The starting design is a nanobody (VHH) against glutaredoxin-1 from Toxocara canis. None of these binders has been made or tested, so every structure and binding effect here is a prediction.

Target: MSGAKKFVDTLVANRKVVVFLKATCPYSAKARSAISSFALKKNAVEWIDLNGRSDAANIQDYLLKITGARTVPRVFIGGKFFGGGDDTVSAKENGLLADTLRSVGAI

Starting design: QVQLVESGGGLVQPGGSLRLSCAASGFIPEILLMGWYRQAPGKQRELVARFLNPDSTYYADSVKGRFTISGDNAKNTVYLQMNSLKPEDTAVYYCNAFIRRPRPGGGFDEYWGQGTQVTVSS

Modelled complex:
Amino acid sequence: MSGAKKFVDTLVANRKVVVFLKATCPYSAKARSAISSFALKKNAVEWIDLNGRSDAANIQDYLLKITGARTVPRVFIGGKFFGGGDDTVSAKENGLLADTLRSVGAI
Amino acid sequence: QVQLVESGGGLVQPGGSLRLSCAASGFIPEILLMGWYRQAPGKQRELVARFLNPDSTYYADSVKGRFTISGDNAKNTVYLQMNSLKPEDTAVYYCNAFIRRPRPGGGFDEYWGQGTQVTVSS
Repeated sequence: MSGAKKFVDTLVANRKVVVFLKATCPYSAKARSAISSFALKKNAVEWIDLNGRSDAANIQDYLLKITGARTVPRVFIGGKFFGGGDDTVSAKENGLLADTLRSVGAI
Repeated sequence: QVQLVESGGGLVQPGGSLRLSCAASGFIPEILLMGWYRQAPGKQRELVARFLNPDSTYYADSVKGRFTISGDNAKNTVYLQMNSLKPEDTAVYYCNAFIRRPRPGGGFDEYWGQGTQVTVSS
């Protein structure tokens, strides 16, 4: 927990966009596709694939605490929890995703 | 039950200043993004400025350097300081916010104010 807390909090605080995902998850793929459909600036998004990480369960336990779910994807923009996969796709459709990405300088 | 309440519009001479305010009232779980749009007669509504946090703001090219958006998260309020106003800034200005739905769900709903008229004329 404390190592996962430090890892997640530091990353979320210091990157424009952070996405915790599993490459095998269809919802993660949808979120990645939605975000990647924009002309992202270099290094705008930190993609954290939890597959194959020895600390994956600890990270997901901490994500449960701060976002309300262990599920992936967990998308953070501008230091704030943005949403999961369905939230991200819906936000692309209504313009929120573009506005939020623009506000942090990711596009 | 969420409402966005705007204030600060009016008539001003070219080169003048106005400060718009927008406060969210009601049950406000979390505001992700607030901002201002404007619509001039015969034109489409356009984004003017967005506020996510003090380090993450956006301005339309037409207002950069003249307008400043700021926020007070404790009061669920956003401000638009408009300096060096031009006749081209004449429009109805609308407050806009994305506010998180209560748990669970995690998504955001979009809200609009009723608009406030800004008129820049000699």

Numbering runs sequentially along each chain, without an antibody scheme. The binder sits across a target strand (Lys80 to Phe82) and a neighbouring helix (Leu96 to Val104). Binder Leu32 and Leu33 in CDR1, with Phe98 and Phe108 in CDR3, gather around target Leu96. CDR2 stretches from target Gly78 to the helix, where binder Arg50 forms a salt bridge with target Asp99.

## Candidate 1: Leu32Met

Leu32 in CDR1 lies against target Lys80, Phe82 and Leu96, and its backbone hydrogen-bonds to Lys80. The predicted call on Leu32Met is that it enhances binding, making this the best design so far.

Met32 gives up Lys80 but keeps Phe82 and Leu96. Binder Leu52 now meets target Thr100, and binder Arg50 settles against target Asp99, though close to the like-charged target Arg102. A flexible, unbranched side chain may fit this hydrophobic patch more easily.

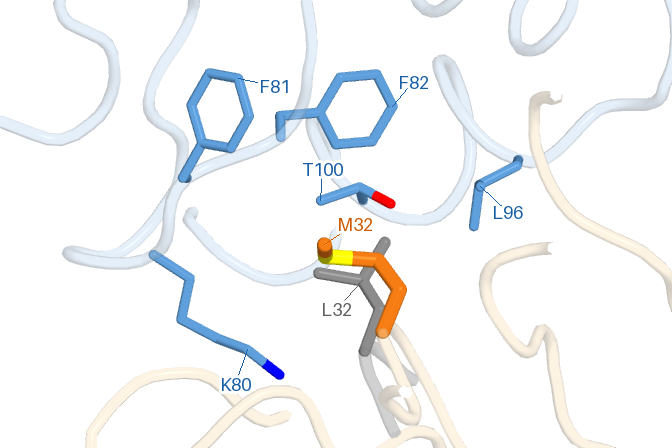
Leu32Met, with the old side chain in gray, the new one in orange, and target residues including Lys80, Phe82 and Leu96 in blue. Throughout, dashed lines are the polar contacts of just the one model drawn; only those that persist from model to model count as bonds in the text.

## Candidate 2: Ile31Asn/Phe108Tyr

Ile31 in CDR1 makes a backbone hydrogen bond to target Lys80. Phe108 in CDR3 makes one to target Asn94 and rests on target Leu96. If you make Ile31Asn/Phe108Tyr, predicted binding drops sharply.

No reliable pose emerges. Both mutations add polarity to hydrophobic side chains, which could disturb packing, but their effects cannot be separated.

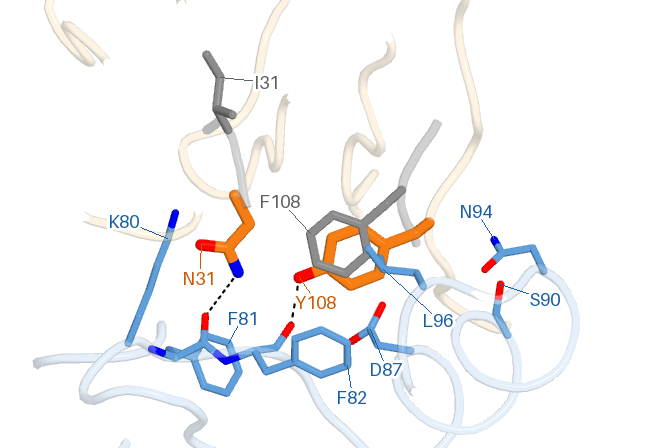
Ile31Asn/Phe108Tyr with target Lys80, Asn94 and Leu96.

## Candidate 3: Leu33Thr/Tyr58Trp

Leu33 in CDR1 covers target Leu96 and Asp99, while Tyr58 in CDR2 leans on target Arg102. With Leu33Thr/Tyr58Trp, the binder is expected to grip the target less well.

Trp58 keeps the arginine contact, but Thr33 only grazes Leu96, and binder Met32 loses that residue too. Thinner hydrophobic cover on Leu96 is a plausible cause, although the tryptophan may contribute.

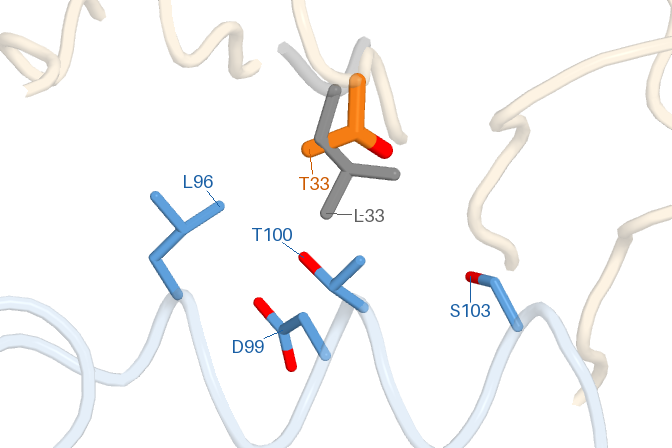
Leu33Thr beside target Leu96, Asp99 and Thr100.

## Candidate 4: Asn53Tyr

Asn53 in CDR2 hydrogen-bonds to the backbone of target Gly78. Asn53Tyr greatly weakens predicted affinity.

Tyr53 finds no lasting partner, and the binder shifts. Binder Glu30 gains a salt bridge to target Lys80, but binder Arg50 and Ser56 lose their packing against target Asp99 and Val104. The ring is probably too bulky to replace a small amide beside this target loop.

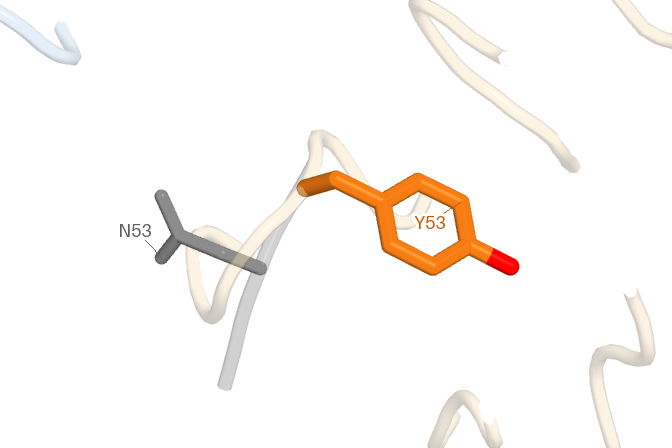
Asn53Tyr, with the old binder laid onto the new pose and no target residue near enough to draw.

## Candidate 5: Met32Leu/Arg103Gly

Met32 touches target Phe82 and Leu96, whereas binder Arg103 in CDR3 has no regular contact. In the Met32Leu/Arg103Gly variant, the modelled hold on the target is weaker.

Leu32 recovers its Lys80 contacts, binder Leu33 leaves target Leu96, and Gly103 remains uninvolved. The result agrees with the earlier preference for methionine, though glycine could also loosen CDR3.

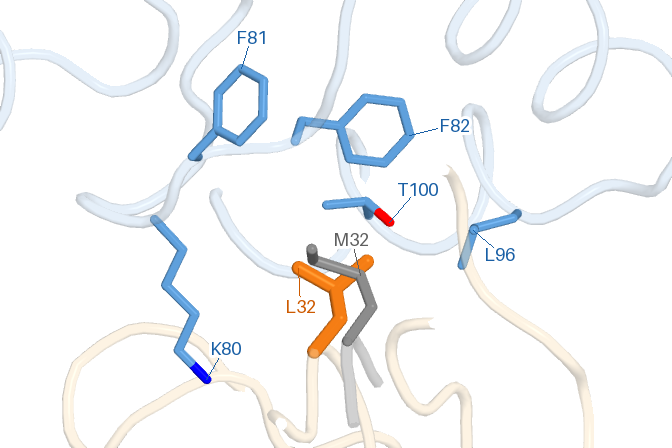
Met32Leu among target Lys80, Phe82 and Leu96.

## Candidate 6: Glu30Lys/Gly105Ser

Glu30 in CDR1 brushes target Lys80 and Phe81, and Gly105 in CDR3 brushes target Asp86 and Asp87. For Glu30Lys/Gly105Ser, the prediction is much reduced binding.

The model cannot place this binder with confidence. A positive charge near target Lys80 may be repelled, but neither mutation is examined alone.

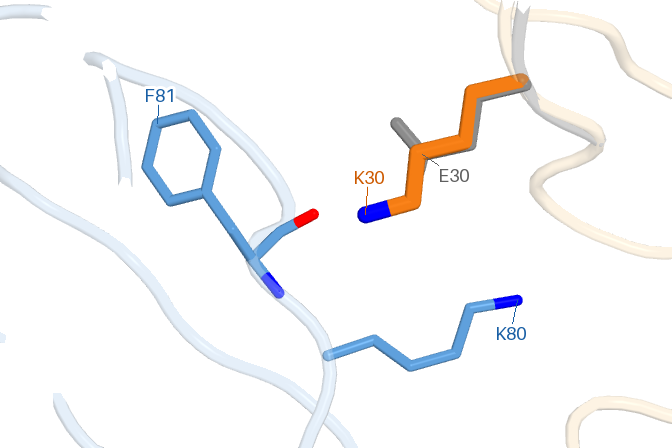
Glu30Lys, laid onto the earlier design's pose, near target Lys80 and Phe81.

## Candidate 7: Gly107Asp

The backbone of Gly107 in CDR3 hydrogen-bonds to target Asp87. If you make Gly107Asp, computed binding falls a long way.

There is no dependable pose to inspect. Aspartate would bring a negative charge up to Asp87, and it may also prevent a backbone shape that glycine allows.

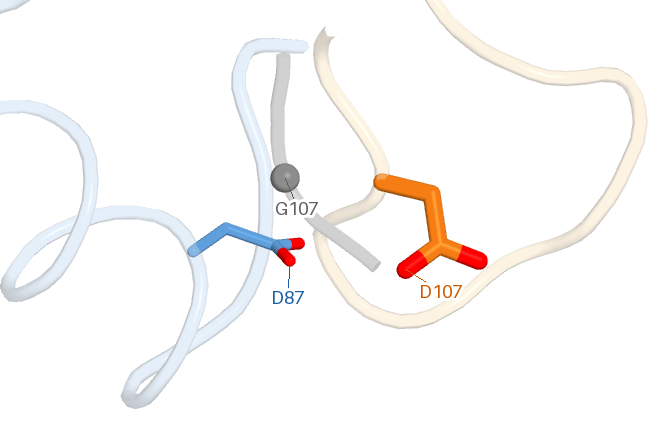
Gly107Asp next to target Asp87.

## Candidate 8: Leu52Asp

Leu52 in CDR2 rests against target Thr100. With Leu52Asp, the binder's predicted grip is far poorer.

The complex no longer settles into a credible arrangement. Near target Ile77 and Val104, this spot probably favors a nonpolar side chain, and stripping water from a carboxylate would be costly.

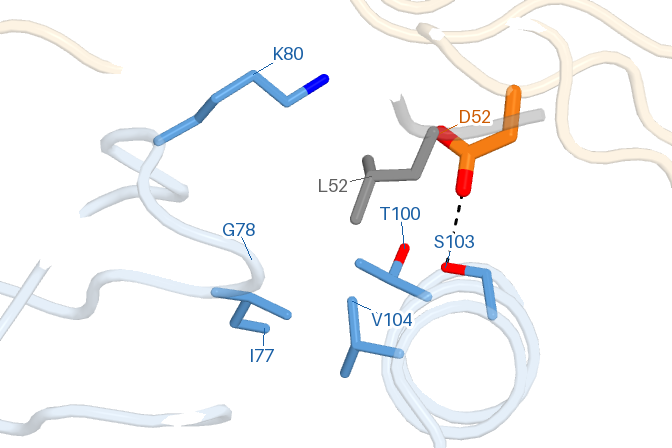
Leu52Asp amid target Ile77, Lys80, Thr100 and Val104.

## Candidate 9: Glu30Asp/Phe98Tyr

Glu30 lies at the fringe of target Lys80 and Phe81, while Phe98 in CDR3 presses on target Asn94 and Leu96. Glu30Asp/Phe98Tyr leaves predicted affinity about as it is, and neither mutation is carried forward.

Asp30 has no persistent contact. Tyr98 stays on Leu96 and hydrogen-bonds to the Asn94 backbone. Preserving both the charge and the ring probably explains the tolerance, with no evident net gain from the added bond.

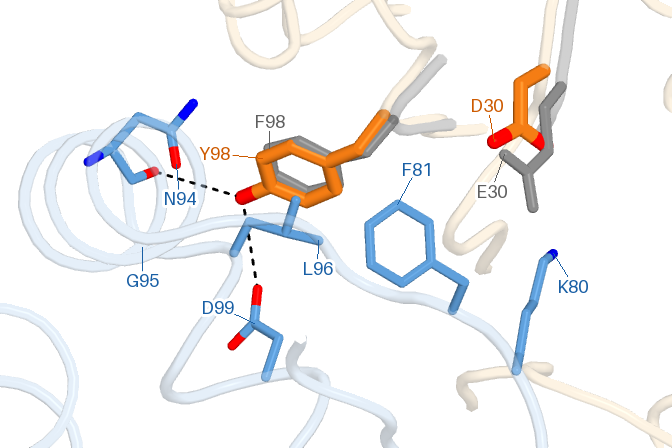
Glu30Asp/Phe98Tyr with target Lys80, Phe81, Asn94 and Leu96.

## Candidate 10: Arg100Tyr

Binder Arg100 in CDR3 hydrogen-bonds to the backbone of target Phe81 and Phe82. In the Arg100Tyr variant, the binder's hold is predicted to be weaker.

Tyr100 instead touches and hydrogen-bonds to target Asp87, and binder Gly105 gains a backbone bond to target Asp86. These apparently do not replace arginine, whose long side chain carries hydrogen-bond donors well suited to the strand's carbonyls.

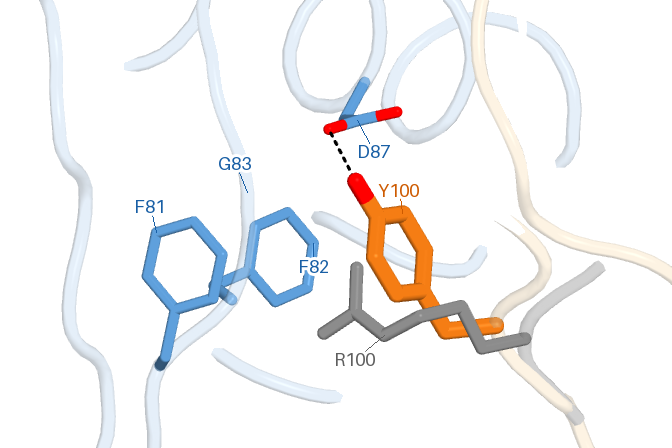
Arg100Tyr by target Phe81, Phe82 and Asp87.

## Candidate 11: Arg100Asn

The same arginine, bonded to the backbone of target Phe81 and Phe82, now becomes asparagine. The computed verdict on Arg100Asn is a large loss of binding.

Asn100 makes no consistent contact, and binder Met32 trades target Leu96 for Lys80. Asparagine seems too short to reach either the strand or Asp87, which would explain why it fares worse than tyrosine.

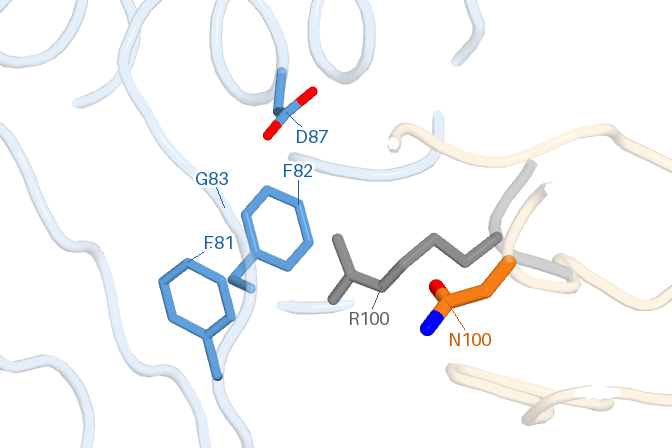
Arg100Asn by target Phe81, Phe82 and Asp87.

## Candidate 12: Arg50Thr/Ser56Asp

In CDR2, Arg50 lies against target Asp99 and forms a salt bridge with it, close to target Arg102. Ser56 touches target Val104. If you make Arg50Thr/Ser56Asp, expected binding goes down steeply.

No convincing pose is found. The pair removes the salt bridge and puts a carboxylate beside a hydrophobic valine. Either change could matter, so this does not show that arginine is required.

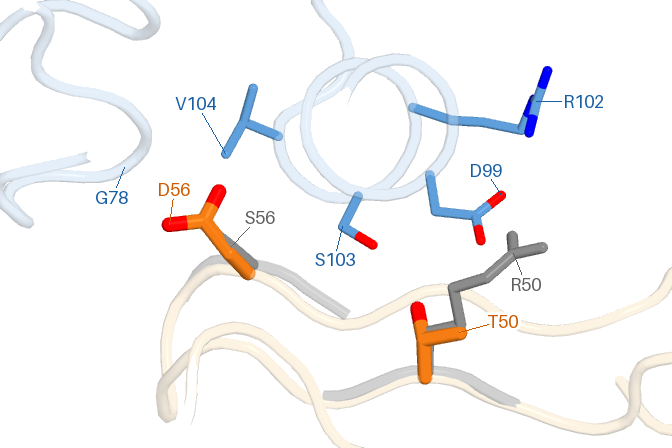
Arg50Thr/Ser56Asp, laid onto the earlier design's pose, with target Asp99, Arg102 and Val104.

## Candidate 13: Gly105Asp/Glu110Lys

In CDR3, Gly105 skims target Asp86 and Asp87, and Glu110 has no stable contact. With Gly105Asp/Glu110Lys, the binder is predicted to grip better. Both mutations join Met32 in the best design so far.

Asp105 stays clear of the target, and Lys110 just reaches target Asn94. Farther away, binder Thr57 regains a backbone hydrogen bond with target Ser103, and binder Arg50 no longer crowds target Arg102. Both changes also occur in weaker candidates, so the contacts do not explain the gain.

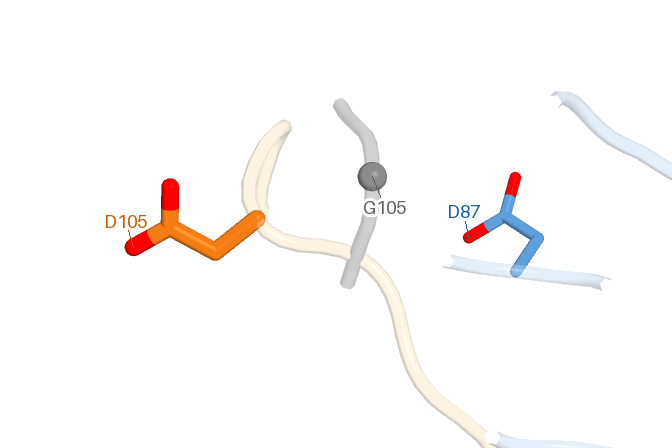
Gly105Asp near target Asp87.

## Candidate 14: Asn53Ser/Ser56Arg

In CDR2, Asn53 now touches target Gly78 only lightly, and Ser56 sits against target Val104. Asn53Ser/Ser56Arg lowers the modelled affinity.

Ser53 loses touch with the target. Arg56 stays on Val104, but the backbone bond between binder Thr57 and target Ser103 disappears. Shortening one side chain while enlarging the other may unseat CDR2, though neither can be singled out.

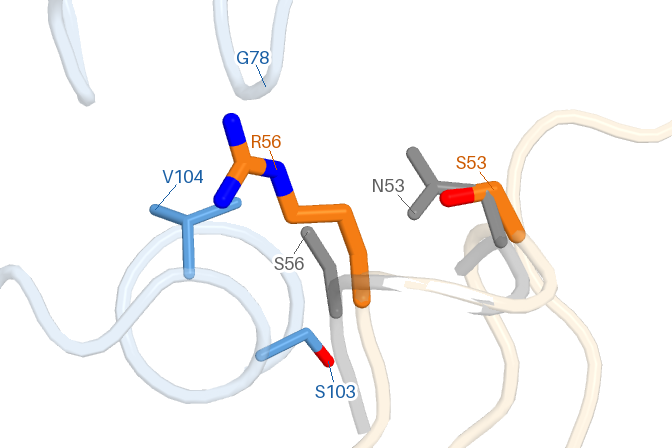
Asn53Ser/Ser56Arg with target Gly78, Ser103 and Val104.

## Candidate 15: Arg50Asn

At this stage, Arg50 in CDR2 rests against target Asp99. In the Arg50Asn variant, the predicted hold is stronger, and this becomes the best design so far.

Asn50 makes only glancing contact with target Asp99 and Ser103, so no new bond accounts for the improvement. A compact neutral amide may be easier to accommodate here than a long, charged arginine. The earlier threonine came with Ser56Asp, leaving it unclear whether other small residues would serve.

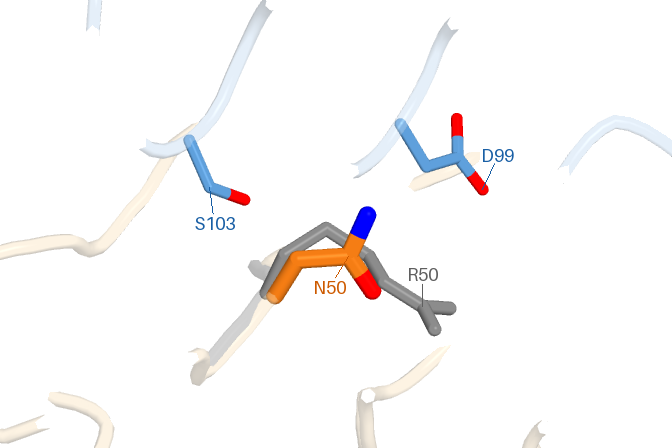
Arg50Asn facing target Asp99 and Ser103.

## Candidate 16: Phe98Met

Phe98 in CDR3 spans target Asn94, Gly95 and Leu96. Phe98Met is predicted to reduce binding severely and is not kept.

Met98 retains only Leu96. Binder Arg100 loses a salt bridge to target Asp87, and binder Phe108 comes away from target Asp87 and Ala91. Since tyrosine was tolerated, a flat aromatic ring probably both covers this surface and braces the rest of CDR3.

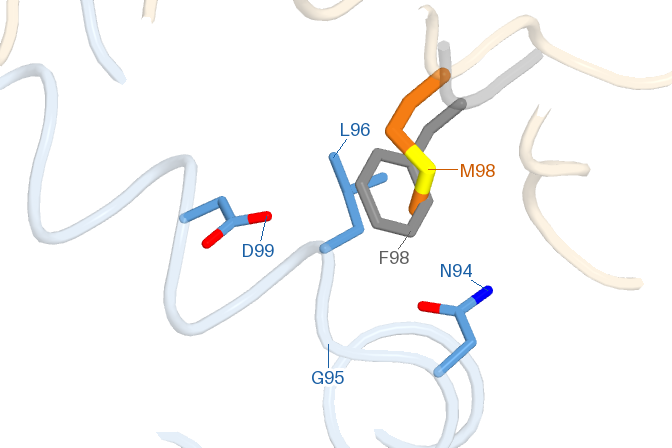
Phe98Met over target Asn94, Gly95 and Leu96.

## The final design

The best design overall is candidate 15, carrying Leu32Met/Arg50Asn/Gly105Asp/Glu110Lys. It is predicted to bind far better than the start, and its interface is modelled with confidence.

Final design: QVQLVESGGGLVQPGGSLRLSCAASGFIPEIMLMGWYRQAPGKQRELVANFLNPDSTYYADSVKGRFTISGDNAKNTVYLQMNSLKPEDTAVYYCNAFIRRPRPDGGFDKYWGQGTQVTVSS

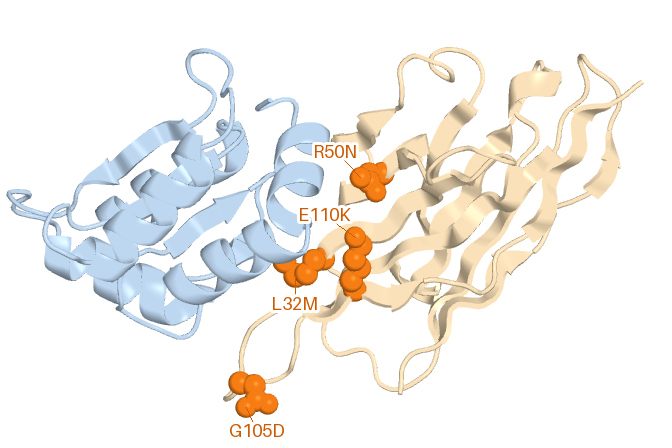
The whole final complex, with the target in pale blue, the binder in pale orange and the side chains that differ from the start as orange spheres.

## What the target wants

The predictions favor hydrophobic cover around target Leu96, supplied by binder Met32, Leu33, Phe98 and Phe108. Position 32 prefers methionine to leucine, and position 98 appears to need an aromatic ring. Binder Leu52 adds nonpolar contact with target Thr100.

Around this core, the models favor arginine at binder position 100, reaching the backbone of target Phe82 and the charge of Asp87, and glycine at 107, whose backbone also meets Asp87. Along CDR2 they favor modest polar side chains: Asn50 near target Asp99, Asn53 at Gly78 and Ser56 on Val104. In the final model, binder Thr57 pairs backbones with target Ser103, binder Tyr58 leans on target Arg102, and framework Tyr37 hydrogen-bonds to target Asp99.

The clearest mutations to avoid in the binder are aspartate at 52 or 107, tyrosine at 53, methionine at 98, and asparagine or tyrosine at 100. Evidence from paired mutations is less certain, but it suggests caution with added polarity at 31, 33 or 108, a charge at 56, and lysine at 30, near target Lys80.